# Reading a nanobody interface: a Legionella coiled-coil protein

The binder is a nanobody of 112 residues, and its target is a coiled-coil protein from Legionella, possibly just one domain of it.

Target sequence: MPEGLFKCAYDDNPESYIQEIRSDLLVLNENTNANSVQFLASRIARKINVLVCLCQLHEKKIPQSYTASLTIQTLATRQQWLQQLEHKIHSLEEQKQSLARRLTECLKRSPRDDQAILILQKDLGELEKQITLAKETEKKMTS

Starting nanobody: EVQLVESGGGLVQAGGSLRLSCVASGITISNDLMAWYRQPPGNERDWVATIFLSLLLYADSVKGRFTVSRDNAKNTLYLQMNSLEPEDTATYYCWDGANDIWGQGTLVTVSS

Predicted structure:
């Protein structure tokens, strides 16, 4: 077997791998979790390699343009998800700045609005967690 | 006993710098919203700066001149004051927003 192909067993059916790849692409396009996007994109790439191997074992021709198209669709979907994640990080940062401005106004008041400050502290803490998680996910997708 | 103790105030010429310290004892301030306030002679206490999580917030009158920071190992809040002006003359107070505790204040006088 040429280097770059994964192991495949003669008993495996090329058509079932085509269906699995299509199913995985549908899930990838609908997924809202960036960690799952990275996992699914990698899984699809591996299944495309197995499909090529199976077609060679079963003496079936598969057009190289077809496997290239599946790869391009997978990469384009991953890039679309990366762009959505970057937009979400920007939106969360804007929300954090808005809450920081409100906190500033509460701190400037006399008398000080202690209840509002407590609510803003809680909300800022939650935003900080969300931003940290999203940035960690972005790093994983780009490494 | 829980207390905040400010230090580092004094007399300084306009354009000079001072660093104020606020040492906490009886509590740990590392995750608290902490602030500096100041009370100019004959006036109300005004908010100056706050540190909370990754946020550093400043009153417009001190932006670019003052820096708030915290050393968690020393349980200490700092206010670095640069390019001081006579209008900065005040008693400076440290405040722990989580526990609603004030220090006794440290006087800063900026002369022309």
């Amino acid at each position: 077997m040429p280097e770059g192909l994964f192991k495949c067993a003669y008993d495996d059916n090329p058509e079932s791998y085509i269906q699995e790849i299509r199913s995985d692409l549908l899930v990838l396009n609908e997924n809202t979790n960036a960690n799952s996007v990275q996992f699914l994109a990698s899984r699809i790439a591996r299944k495309i390699n197995v499909l090529v191997c199976l077609c060679q074992l079963h003496e079936k021709k598969i057009p190289q343009s077809y496997t290239a198209s599946l790869t391009i669709q997978t990469l384009a979907t991953r890039q679309q998800w990366l762009q959505q994640l970057e937009h979400k990080i920007h939106s969360l940062e804007e929300q954090k700045q808005s809450l920081a401005r409100r906190l500033t106004e509460c701190l400037k008041r006399s008398p000080r609005d202690d209840q509002a400050i407590l609510i803003l502290q809680k909300d800022l803490g939650e935003l900080e967690k969300q931003i940290t998680l999203a940035k960690e996910t972005e790093k994983k997708m780009t490494s | 006993e829980v207390q905040l103790v400010e230090s580092g105030g004094g007399l300084v010429q306009a354009g000079g710098s001072l660093r104020l310290s606020c040492v906490a004892s009886g509590i740990t301030i590392s995750n608290d919203l902490m602030a500096w306030y100041r009370q100019p002679p004959g006036n109300e206490r005004d908010w100056v700066a706050t540190i909370f999580l990754s946020l550093l917030l400043y009153a417009d009158s001190v932006k670019g001149r003052f820096t708030v920071s915290r050393d968690n190992a020393k349980n200490t809040l700092y206010l670095q004051m640069n390019s001081l002006e006579p209008e900065d003359t005040a008693t400076y107070y440290c405040w722990d927003g989580a526990n609603d505790i004030w220090g006794q204040g440290t006087l800063v006088t900026v002369s022309s």

All structures and binding effects described here come from computation, and none is measured. Residues are numbered sequentially along each chain, without an antibody numbering scheme.

The nanobody sits against two target helices and the loop between them. In its CDR2, F52, L53, L55 and L57 lie along the helices, while S54 hydrogen-bonds to target K96 and E128. L33 of CDR1 touches target L103 and Q121. Binder Y37, W47 and T50 gather around target L107, and CDR3 meets target R112 through W95 and D100.

Each mutant carries one swap in the nanobody and is compared with the template, the best design up to that point.

## 1. F52H

If the binder takes on F52H, its engagement with the target is predicted to be severely impaired. In the template, this CDR2 phenylalanine rests on target Q121 and L124. With histidine, the complex cannot be modelled reliably. A smaller, more polar ring probably covers the leucine poorly.

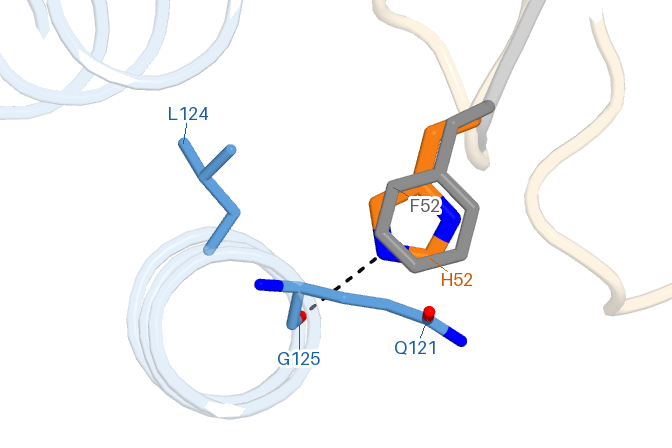
F52H beside target Q121, L124 and G125, with the old side chain gray, the new one orange and target residues blue. The close-ups each come from a single predicted structure, whose polar contacts are dashed; the text goes by what most predictions agree on, which may be fewer bonds.

## 2. S30K

From S30K, no effect on affinity is expected. Neither serine nor lysine at this CDR1 position keeps a lasting contact with the target, so the added charge apparently has no partner.

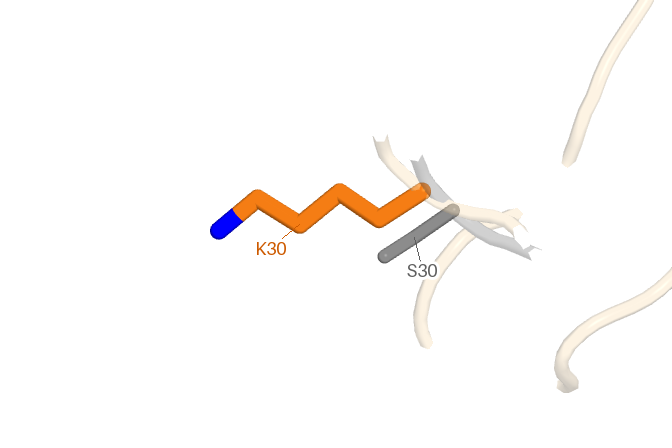
S30K, with no target residue near enough to draw.

## 3. L33F

L33F is predicted to bind more loosely than the template. The CDR1 leucine fits against target L103 and Q121, whereas the mutant's placement is uncertain. Both side chains are hydrophobic, which points to shape: a broad, rigid ring may crowd this space.

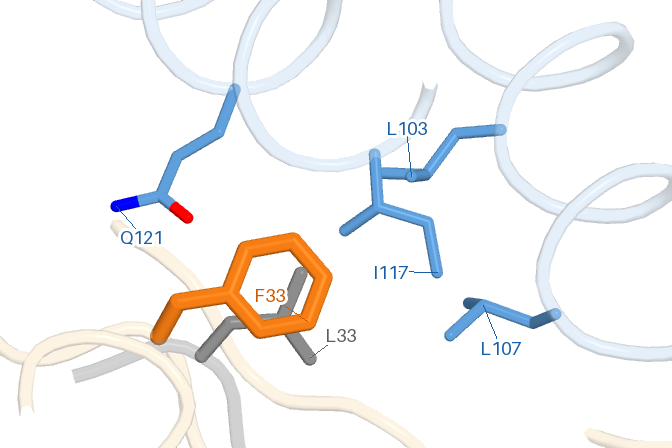
L33F with target L103, L107, I117 and Q121.

## 4. L55G

After L55G, predicted affinity is far lower. This CDR2 leucine lies across target K96, A100 and L124, and the mutant finds no convincing position on the target. Glycine removes the whole side chain and frees the backbone, so both lost packing and a floppier loop could contribute.

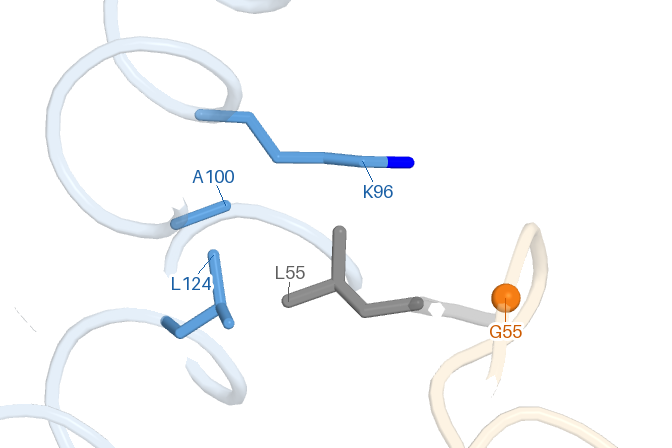
L55G with target K96, A100 and L124.

## 5. S54Q

Modelled against the target, S54Q shows a loss in affinity. The short CDR2 serine hydrogen-bonds to target K96 and E128, but the mutant has no dependable binding geometry. Glutamine can form such bonds too, though its length may carry the amide past these partners.

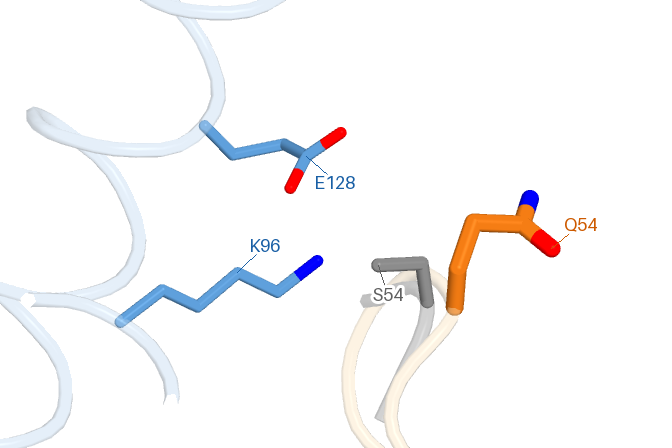
S54Q with target K96 and E128.

## 6. G97P

For G97P, binding is expected to rise. Glycine at this CDR3 position has no persistent contact, while proline nestles against target I117. Its ring suits that hydrophobic neighbor and may also stiffen the loop.

The wider interface shifts too. Binder F52 now reaches target G125, W95 reaches D114, and framework W102 meets R112. Meanwhile, binder L55 leaves target K96 and L124, and binder D100 loses its salt bridge to R112. The predicted gain is the net result of this exchange, and G97P enters the template.

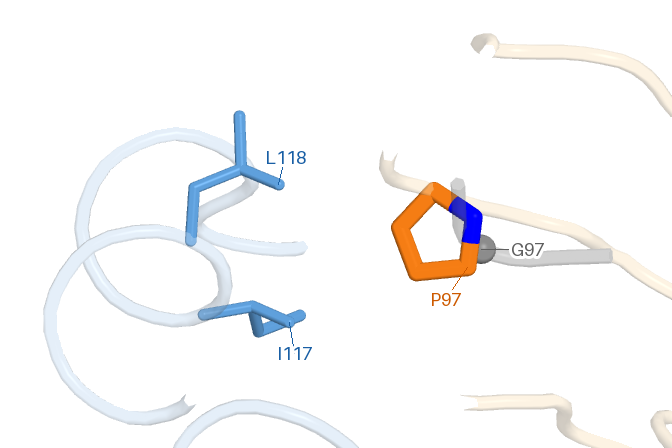
G97P with target I117 and L118.

## 7. N99Y

With N99Y, engagement with the target is predicted to be preserved. Neither asparagine nor tyrosine at this CDR3 position settles against the target, and extra aromatic surface presumably offers little without something to cover. The template keeps N99.

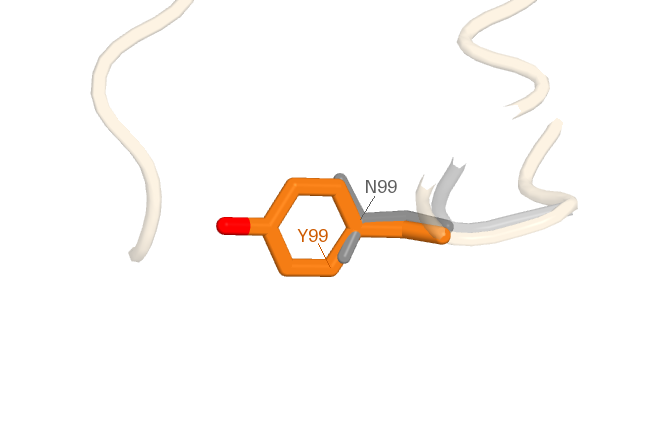
N99Y, with no target residue in drawing range.

## 8. S54N

The expected effect of S54N on affinity is negligible. In the current template, S54 hydrogen-bonds only to target K96, and asparagine does the same. Together with S54Q, this suggests room for a short polar side chain, although the two swaps are made on different templates. Serine stays.

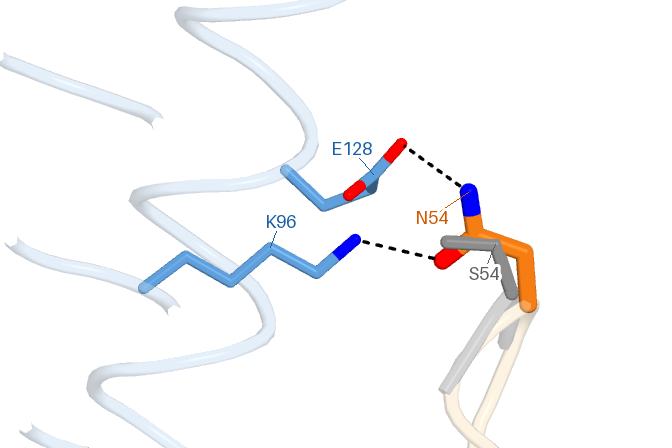
S54N with target K96 and E128.

## 9. W95Y

W95Y is predicted to be a much weaker binder than the template. The CDR3 tryptophan spreads over target R112, D114 and I117, and with tyrosine the binding mode becomes unclear. A single ring probably cannot span the surface that the indole covers, so aromatic character alone seems insufficient.

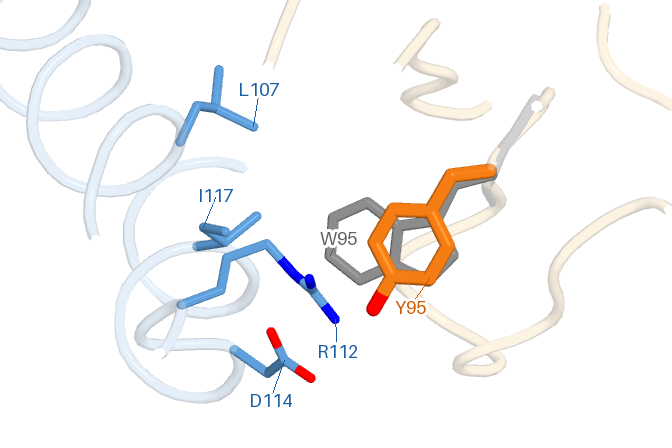
W95Y laid onto the template's pose, with target L107, R112, D114 and I117.

## 10. L57A

After L57A, computed affinity drops sharply. This CDR2 leucine presses against target L103, and the alanine mutant yields no trustworthy complex. A methyl group probably falls short of L103, leaving a gap in the hydrophobic packing.

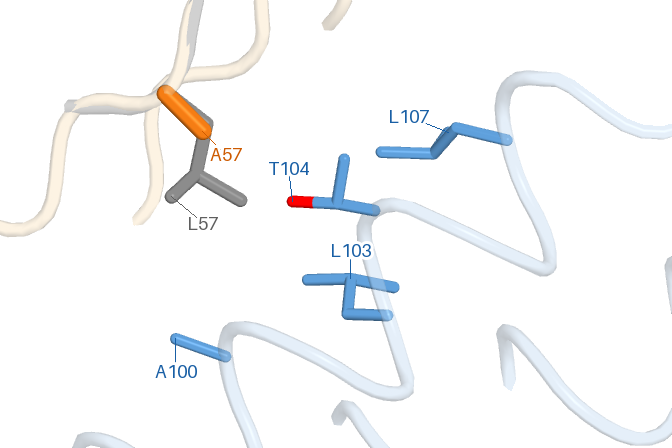
L57A laid onto the template's pose, with target A100, L103, T104 and L107.

## 11. D100N

Against the target, D100N shows a predicted gain in affinity. Since G97P, this CDR3 aspartate has lacked its salt bridge while remaining close to target D114, another negative charge. Asparagine is similar in size but neutral, and it forms no stable contact. The likely benefit is relief from repulsion, and D100N is carried forward.

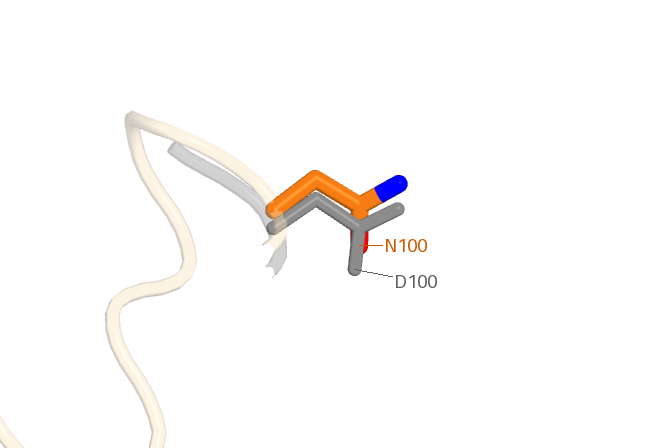
D100N, with no target residue close enough to show.

## 12. A98N

For A98N, binding is predicted to strengthen. The CDR3 alanine only grazes target L118 and Q121. Asparagine hydrogen-bonds to Q121, and a backbone hydrogen bond also appears between binder L33 and that glutamine. Amides both donate and accept hydrogen bonds, so the new partner may hold Q121 in a useful orientation. A98N joins the template.

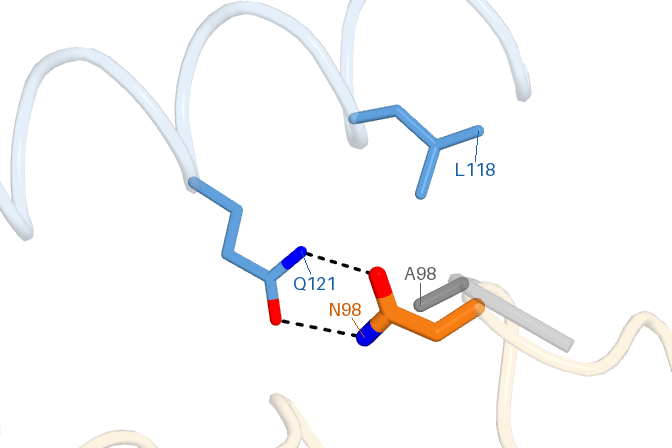
A98N with target L118 and Q121.

## 13. N99Y

If the present template takes on N99Y, its modelled engagement with the target stays about the same. Although both neighbors in CDR3 have changed, position 99 still makes no regular contact as either residue. The swap is left out.

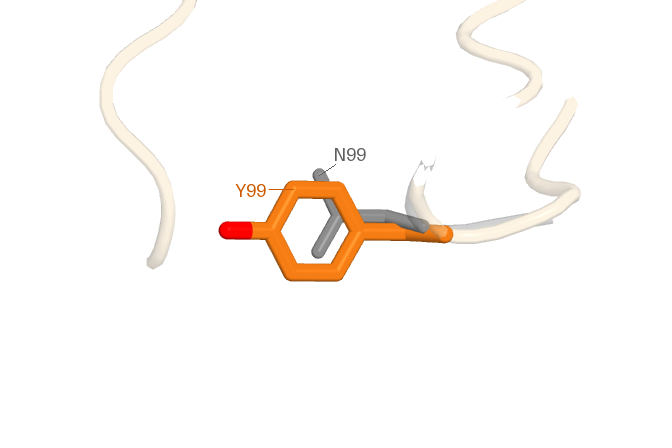
N99Y on the updated template, with no target residue near enough to draw.

## 14. S30K

On this template, S30K is expected to have no appreciable effect on affinity. Serine and lysine again fail to engage the target, suggesting that the CDR3 swaps have not drawn this part of CDR1 into the interface. S30 remains.

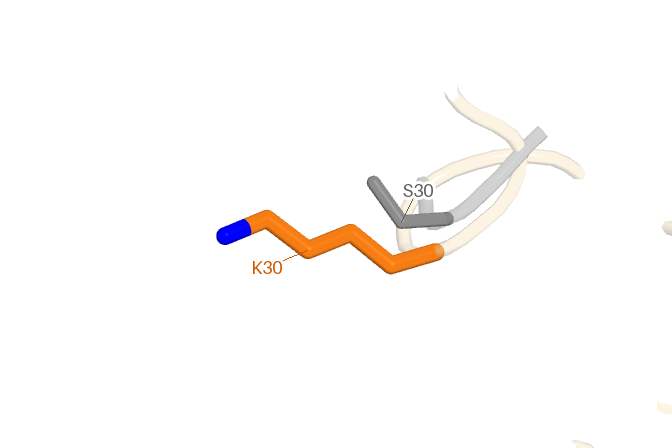
S30K on the updated template, with no target residue in drawing range.

## 15. F52A

F52A is expected to bind far more loosely than the template. The CDR2 phenylalanine now covers target Q121, L124 and G125, and without its ring the nanobody cannot be placed with confidence. Histidine and alanine both fare badly here, implying that the site needs bulk and hydrophobicity together.

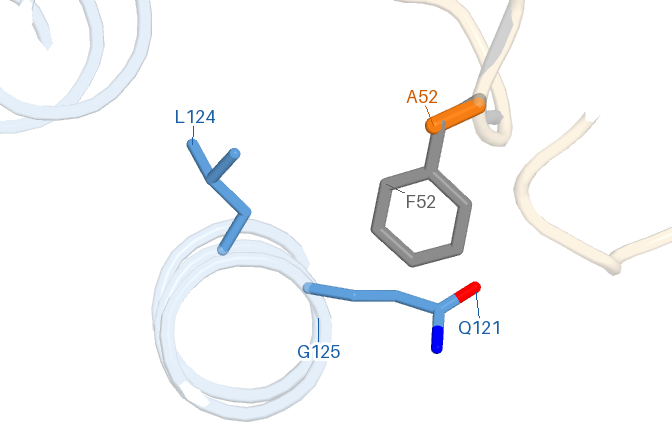
F52A laid onto the template's pose, with target Q121, L124 and G125.

## What this target wants

The best design combines G97P, A98N and D100N, all in CDR3. It is predicted to bind far better than the starting nanobody, with moderate confidence in the modelled interface.

Final nanobody: EVQLVESGGGLVQAGGSLRLSCVASGITISNDLMAWYRQPPGNERDWVATIFLSLLLYADSVKGRFTVSRDNAKNTLYLQMNSLEPEDTATYYCWDPNNNIWGQGTLVTVSS

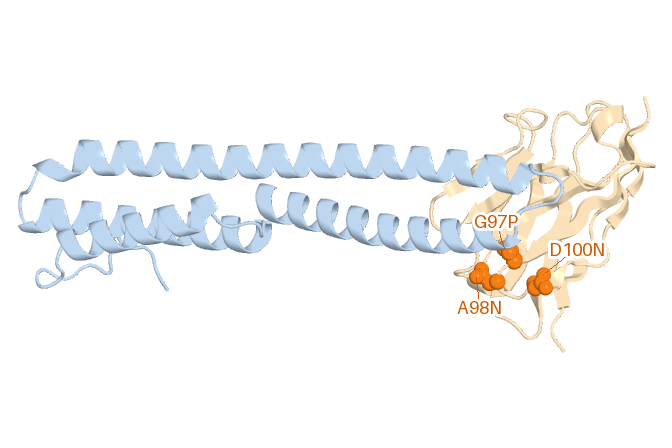
The whole final complex, with the target pale blue, the binder pale orange and side chains that differ from the start as orange spheres.

The predictions favor keeping the binder's hydrophobic contacts: F52 over target Q121 to G125, L33 and L57 against L103, L55 by A100, and W95 across R112, D114 and I117. Binder Y37, W47 and T50 around target L107, L53 on E128, W102 on R112 and E44 bonded to S110 also belong to the interface, though no swap tests them.

Around these, the predictions favor a short polar side chain at binder position 54 for target K96, proline at 97 against I117, and asparagine at 98 for Q121. With proline in place, they prefer neutral asparagine at 100, near target D114. Positions 30 and 99 appear indifferent to the swaps tried.

The changes to avoid, on these predictions, are smaller side chains at binder positions 52, 55, 57 and 95, a bulky ring at 33, a long side chain at 54, and an unpaired negative charge beside target D114.